User: A glutamate sits among the strands of my target, a DUF1828 domain-containing protein from Enterococcaceae. What does a nanobody need to suit the surface around it?

Target: MTQEELDVLKHHLSEDKTFIQDGYYRLRKLDETTYEFAFLVADACGATSVHPQITIEKQGDTWQAVKLLDFVSTPVETLVYSDDTSQTLTNRLEQLYQQCMKAINQ

Starting nanobody: QLQLVESGGGLVQAGGSMRLSCAASGTIGDYIVGWHRQAPGKQRELVAKIGLFGINYDDSVKGRFTISRDNTKNTVYLQMNSLKVEDTAVYYCAAWEIGLYSKRYWGQGTQVTVSS

Here is the predicted structure of the unmutated complex.
């Protein structure tokens, strides 16, 4: 993820979940070099679960996905950064970004 | 549960140097570690961090401060050089794990006061 893409997310999203077309989106700043980007879906009781939540860490001038949680999938999905998972995490982050941009621009 | 204890703070003249230490009650090798500070009336802000992809500094301290750690002693250090009055704050050690949990552990803080 580029800094420009993160800046777009910062413009549209906040630490409080925001409903946009198909569900809730959230961008939480953990520190200057770490963010959590999430899509959340509500259940029948109104509680929300991440589907997914992706943690990103600054790497030079770009942002690398380092963790994925999905509490809606069966089984629950967890993915942590390694050499073997880095491409999968990158692809899932791109998918979530494009999903979010599509929801915003509808 | 990880406990963090800061030491080395105090009063220093502008242009001086100071070294902060943070002792951890357990192994910190798998943690992201950092220093934050809170000046009076301001929000706590990141100063320096040893992350997954290297060391990051706030622009206001870059070139003056150096973060390091000794995993054999479970200790994190902040070497502060060329101190300015605006560096006056309570300094907090922090540690957190990226894994399945995003819980952060904080020390109680150490006061750094830079006089002109």
């Amino acid at each position: 993820m580029t800094q420009e893409e993160l800046d777009v997310l910062k413009h549209h999203l906040s630490e409080d979940k925001t409903f946009i077309q198909d569900g809730y989106y959230r961008l939480r700043k953990l520190d200057e070099t770490t963010y959590e980007f999430a899509f959340l879906v509500a259940d029948a009781c109104g509680a929300t679960s991440v589907h997914p939540q992706i943690t990103i860490e600054k790497q030079g001038d770009t942002w690398q996905a380092v963790k994925l949680l999905d509490f809606v999938s069966t089984p629950v999905e967890t993915l942590v950064y390694s050499d073997d998972t880095s491409q999968t995490l990158t692809n899932r982050l791109e998918q979530l970004y494009q999903q979010c941009m599509k929801a915003i621009n509808q | 549960q990880l406990q963090l204890v800061e030491s080395g703070g105090g009063l220093v003249q502008a242009g001086g140097s100071m070294r902060l230490s943070c002792a951890a009650s357990g192994t910190i090798g798998d943690y992201i570690v950092g220093w934050h500070r809170q000046a009076p009336g301001k929000q706590r802000e990141l100063v320096a961090k040893i992350g997954l992809f290297g060391i990051n500094y706030d622009d206001s301290v870059k070139g003056r401060f150096t973060i390091s750690r000794d995993n054999t002693k479970n200790t994190v250090y902040l070497q502060m050089n060329s101190l300015k009055v605006e560096d006056t704050a309570v300094y907090y050690c922090a540690a957190w794990e990226i894994g399945l949990y995003s819980k952060r552990y904080w020390g109680q803080g150490t006061q750094v006061t830079v006089s002109s």

Expert: Each round compares a variant with the best design so far. All structures and outcomes here are computed, not measured. Numbering runs sequentially along each chain, without an antibody scheme.

User: What does Trp96→Lys do in the nanobody's CDR3?

Expert: It is predicted to be damaging. An aromatic ring becomes a flexible, charged chain, but neither design is placed reliably on the target, so contacts cannot say why.

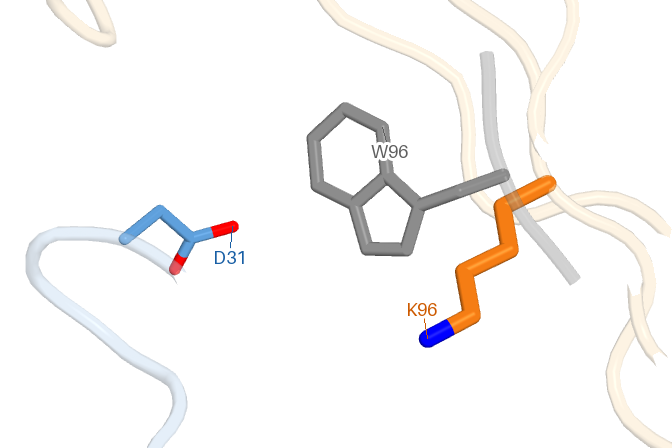
Trp96→Lys near target Asp31, with the old side chain gray, the new one orange and the target blue. In every panel, a dashed line is a polar contact in that particular model; the description keeps to bonds found in a majority of the models.

User: And Ile98→Ala, in the same loop?

Expert: This too is predicted to be damaging. Losing hydrophobic bulk may matter, though there is still no trustworthy pose to inspect.

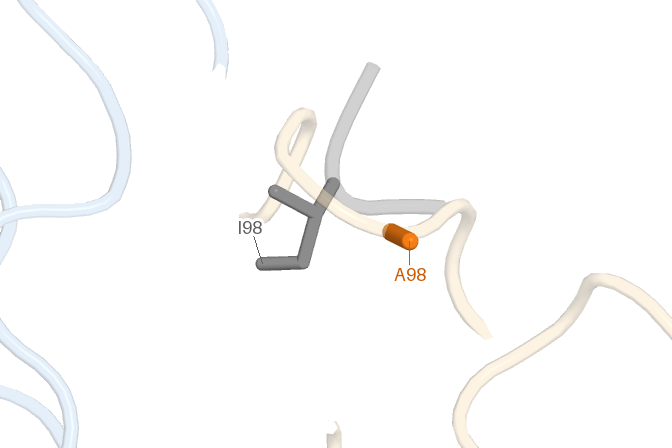
Ile98→Ala, with the old binder laid onto the new pose.

User: What about Phe53→Val in CDR2?

Expert: The mutation is predicted to be advantageous and is carried forward. The previously uncertain pose becomes defined: Val53 makes a backbone hydrogen bond to target Glu57 and nestles against Glu57, Gln59, Val66 and Tyr81. A compact, branched side chain probably fits this patch better than a ring.

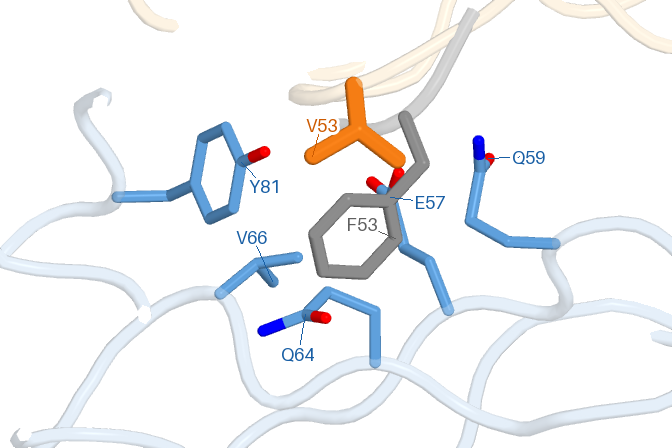
Phe53→Val among target Glu57, Gln59, Val66 and Tyr81, with the old binder laid onto the new pose.

User: How does Leu100→Ile in CDR3 fare?

Expert: It is predicted to be tolerated, with no real change, so Leu100 stays. Both isomers cover target Val50 and Phe71, a hydrophobic patch that seems to accept either shape.

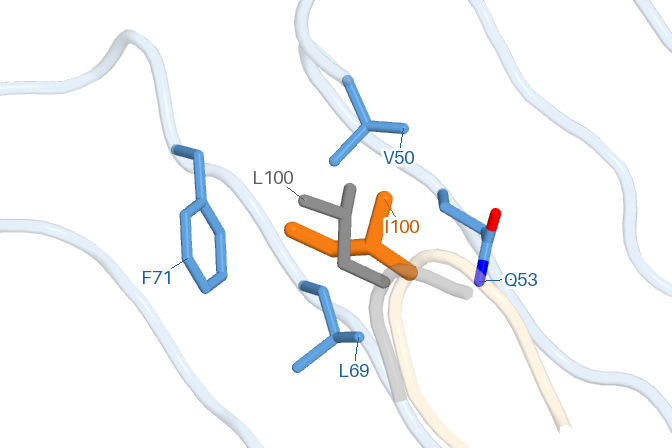
Leu100→Ile beside target Val50 and Phe71.

User: What happens with Ile98→Thr?

Expert: The predicted effect is damaging. Ile98 rests against target Thr55 and Lys67, with a backbone hydrogen bond to the latter, whereas threonine leaves the pose uncertain. Together with the alanine result, this suggests a need for a larger nonpolar side chain.

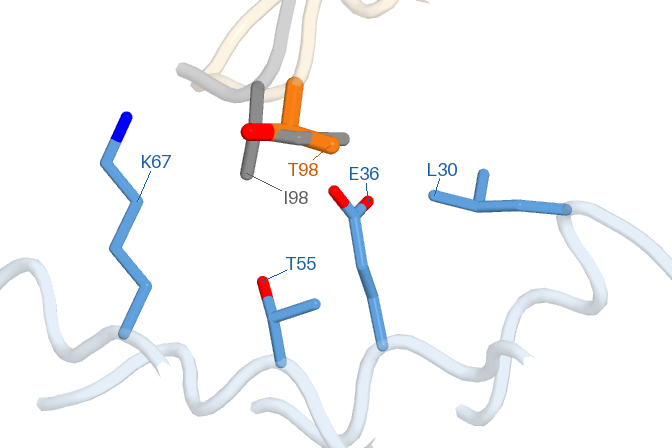
Ile98→Thr near target Thr55 and Lys67.

User: And Tyr101→Glu in CDR3?

Expert: It is predicted to be tolerated but neutral, and is not kept. Tyr101 has no consistent partner, while glutamate lies against target Leu30 in a shifted pose. Binder Val53, Gly54 and Ile98 gain contacts as Trp96, Gly99 and Leu100 lose some, perhaps an even trade.

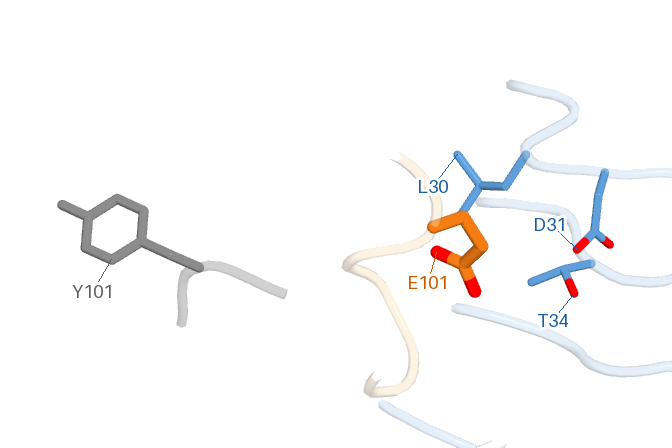
Tyr101→Glu near target Leu30, Asp31 and Thr34, with the old binder laid onto the new pose.

User: What does Ile98→Leu do?

Expert: Leucine is predicted to be strongly advantageous and joins the best design so far. It keeps the contact with target Thr55 and the backbone bond to Lys67, though it stops packing against that lysine in this model. Binder Val53 also reaches target Gln64. Moving the branch away from the backbone may ease the fit, but the contacts hardly explain so large a gain.

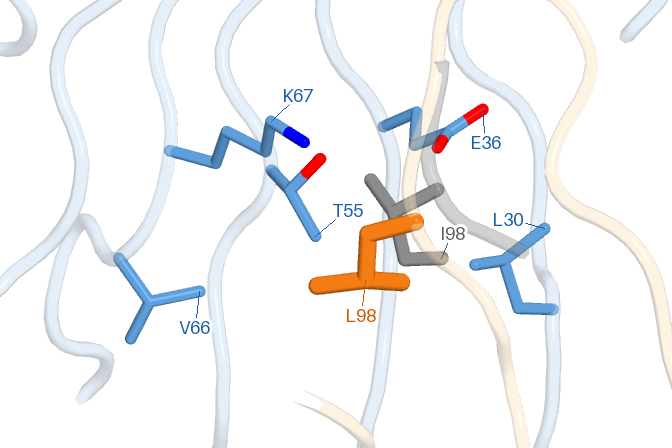
Ile98→Leu near target Thr55, Val66 and Lys67.

User: Suppose Gly99→Val and Tyr101→Glu come together in CDR3?

Expert: The pair is predicted to be severely damaging. Gly99's backbone hydrogen bond to target Gln53 disappears, and valine only grazes Glu36, Gln53, Lys67 and Leu69. Binder position 101 loses a faint contact with target Arg28. Valine is the likelier cause, since the glutamate is tolerated alone, albeit in an earlier design.

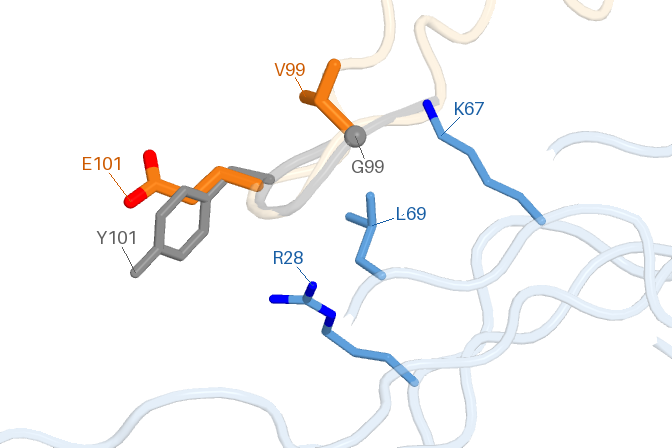
Gly99→Val and Tyr101→Glu with target Arg28, Lys67 and Leu69.

User: What about Ile32→Leu in CDR1?

Expert: It is predicted to be tolerated, without benefit, so Ile32 remains. Isoleucine leans on target Glu57, while leucine merely brushes Glu57 and Thr34. Binder Lys49 gains contact with target Asp31, possibly compensating.

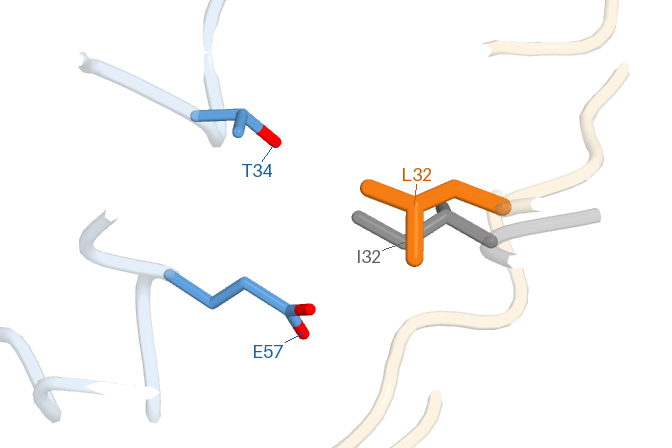
Ile32→Leu beside target Thr34 and Glu57.

User: And Gly99→Thr?

Expert: This single mutation is predicted to be severely damaging. The backbone bond to target Gln53 survives, so the contacts offer no explanation. The loop may need glycine's small size or unusual backbone freedom.

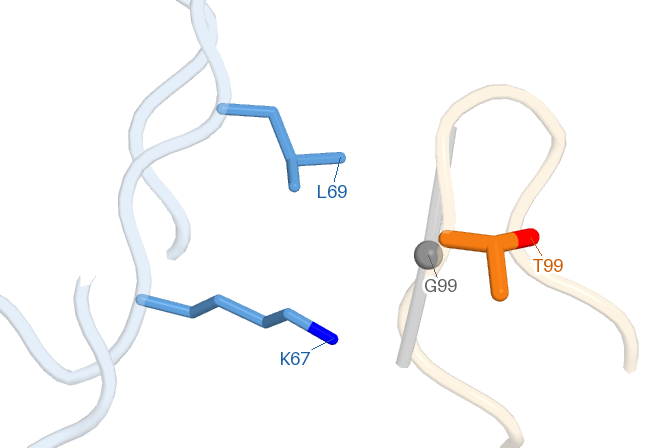
Gly99→Thr near target Lys67 and Leu69.

User: How does a round with Gly54→Ser in CDR2 and Trp96→Leu go?

Expert: Together they are predicted to be advantageous, and both are kept. Gly54 scarcely reaches target Gln59, whereas serine hydrogen-bonds to Glu57 through backbone and side chain, and also to the backbone of target Lys58. Binder Val53 adds a backbone bond to Gln59. Leu96 preserves tryptophan's packing against target Leu30 but gives up its hydrogen bond to Asp31. The richer CDR2 network may drive the gain, though neither mutation is tested alone.

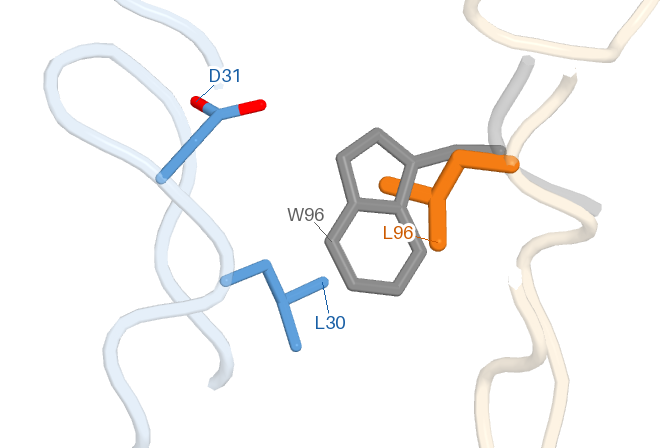
Trp96→Leu beside target Leu30 and Asp31.

User: What does Gly51→Tyr do in CDR2?

Expert: It is predicted to be highly damaging. Glycine just skims target Glu57, and tyrosine settles against Val66. New contacts appear, including a salt bridge from binder Lys49 to Glu57, but binder Leu52 and Val53 lose their backbone bonds to that glutamate. The ring probably pushes the loop out of register.

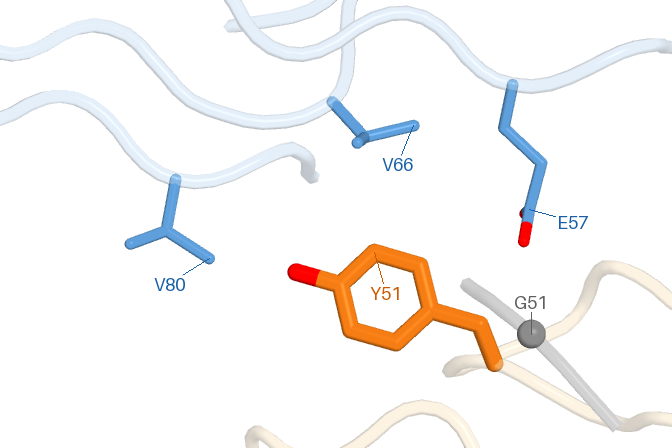
Gly51→Tyr near target Glu57, Val66 and Val80.

User: And Val53→His with Gly99→Ile?

Expert: The prediction is that they are severely damaging. Histidine hydrogen-bonds to target Gln59 and Tyr81, but of valine's broad packing only the Tyr81 contact remains. Binder Ser54 also loses a bond to target Glu57. Ile99 retains the backbone bond to target Gln53, yet puts bulk where glycine seems preferred. Either mutation could be responsible.

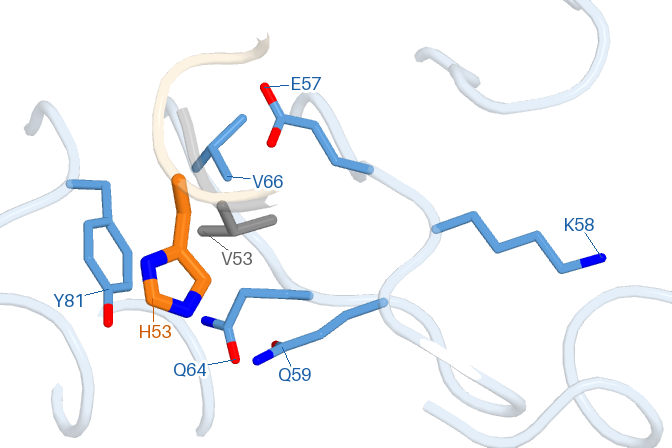
Val53→His among target Glu57, Gln59, Val66 and Tyr81.

User: What about Asn56→Ser in CDR2 with Arg104→Ile in CDR3?

Expert: This round is also predicted to be highly damaging. Arg104 forms a salt bridge with target Asp31 and a hydrogen bond to the backbone of Leu30, while Asn56 only grazes target Thr33. Neither replacement holds a steady contact. Losing arginine looks costlier, although the pair does not isolate it.

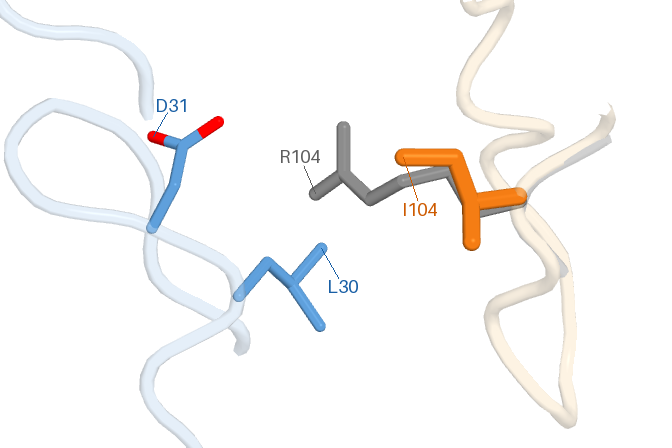
Arg104→Ile near target Leu30 and Asp31.

User: And Arg104→Pro alone?

Expert: Proline is predicted to be damaging. Both arginine interactions vanish, although binder Ile32 gains contact with target Thr34. This supports a role for the long, positive side chain, though proline may also strain the backbone.

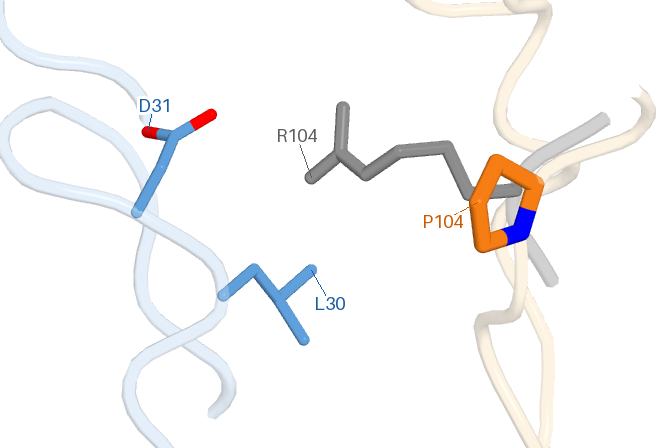
Arg104→Pro near target Leu30 and Asp31.

User: How do Gly51→Lys and Gly99→Phe fare?

Expert: They are predicted to be severely damaging. Lys51 gains a salt bridge to target Asp31 and hydrogen bonds to Thr33 and Thr34. Phe99 keeps the bond to target Gln53 and meets Phe71. However, binder Lys49, Val53 and Ser54 lose hydrogen bonds to target Thr33, Gln59 and Lys58, respectively. Filling the glycine positions seems to disrupt more than it adds.

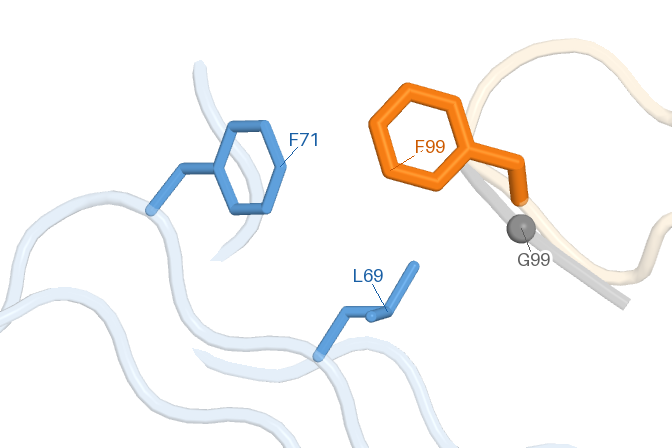
Gly99→Phe beside target Leu69 and Phe71.

User: What about Ser102→Trp with Arg104→Met in CDR3?

Expert: A strongly damaging effect is predicted. Tryptophan stays against target Leu30 but lacks serine's hydrogen bond to Glu36, and methionine makes neither of arginine's contacts. Both acidic target residues, Glu36 and Asp31, thus lose a partner, which a new salt bridge from binder Asp30 to target Lys67 apparently cannot offset.

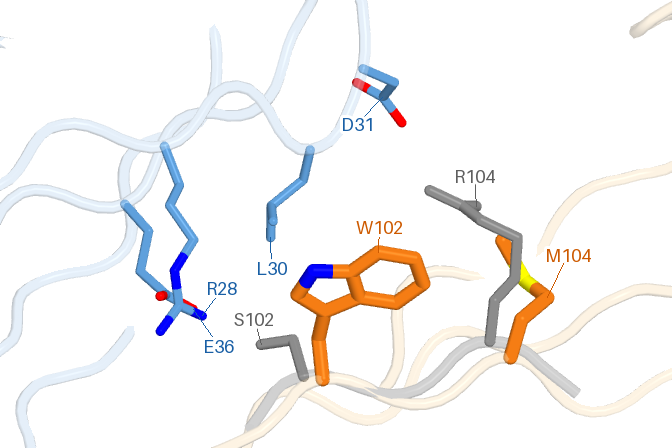
Ser102→Trp and Arg104→Met with target Leu30, Asp31 and Glu36.

User: Which design is best overall?

Expert: The one carrying Phe53→Val, Gly54→Ser, Trp96→Leu and Ile98→Leu ranks far above the start and has a confidently predicted interface.

Its sequence: QLQLVESGGGLVQAGGSMRLSCAASGTIGDYIVGWHRQAPGKQRELVAKIGLVSINYDDSVKGRFTISRDNTKNTVYLQMNSLKVEDTAVYYCAALELGLYSKRYWGQGTQVTVSS

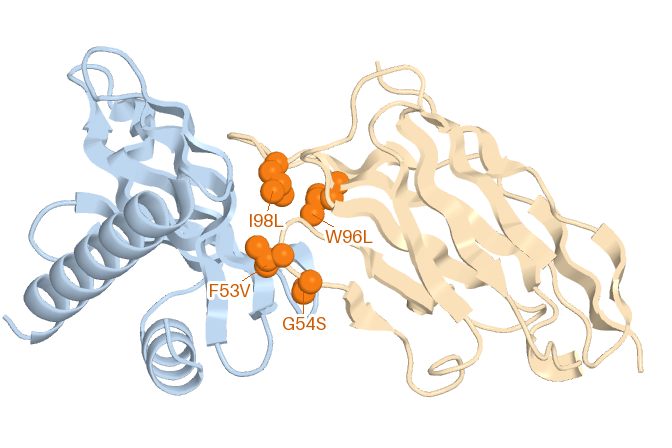
The whole final complex, with the target pale blue, the binder pale orange and side chains that differ from the start as orange spheres.

User: So what does this target want from a binder?

Expert: In CDR2, the predictions favor backbone hydrogen bonds from Leu52, Val53 and Ser54 to target Glu57. Compact valine at 53 suits the patch around target Val66 and Tyr81, a small hydroxyl at 54 extends the network, and Lys49 pairs with target Asp31.

In CDR3, they favor leucine at 98 against target Thr55 and Lys67, leucine or isoleucine at 100 over Val50 and Phe71, and a hydrophobic residue at 96 on Leu30. Binder Ser102 and Arg104 supply polar partners for target Glu36 and Asp31.

They disfavor small residues at binder position 98, lysine at 96, rings at 53 and removing Arg104. They also favor keeping Gly51 and Gly99: every variant that replaces either fares far worse, even when it gains contacts.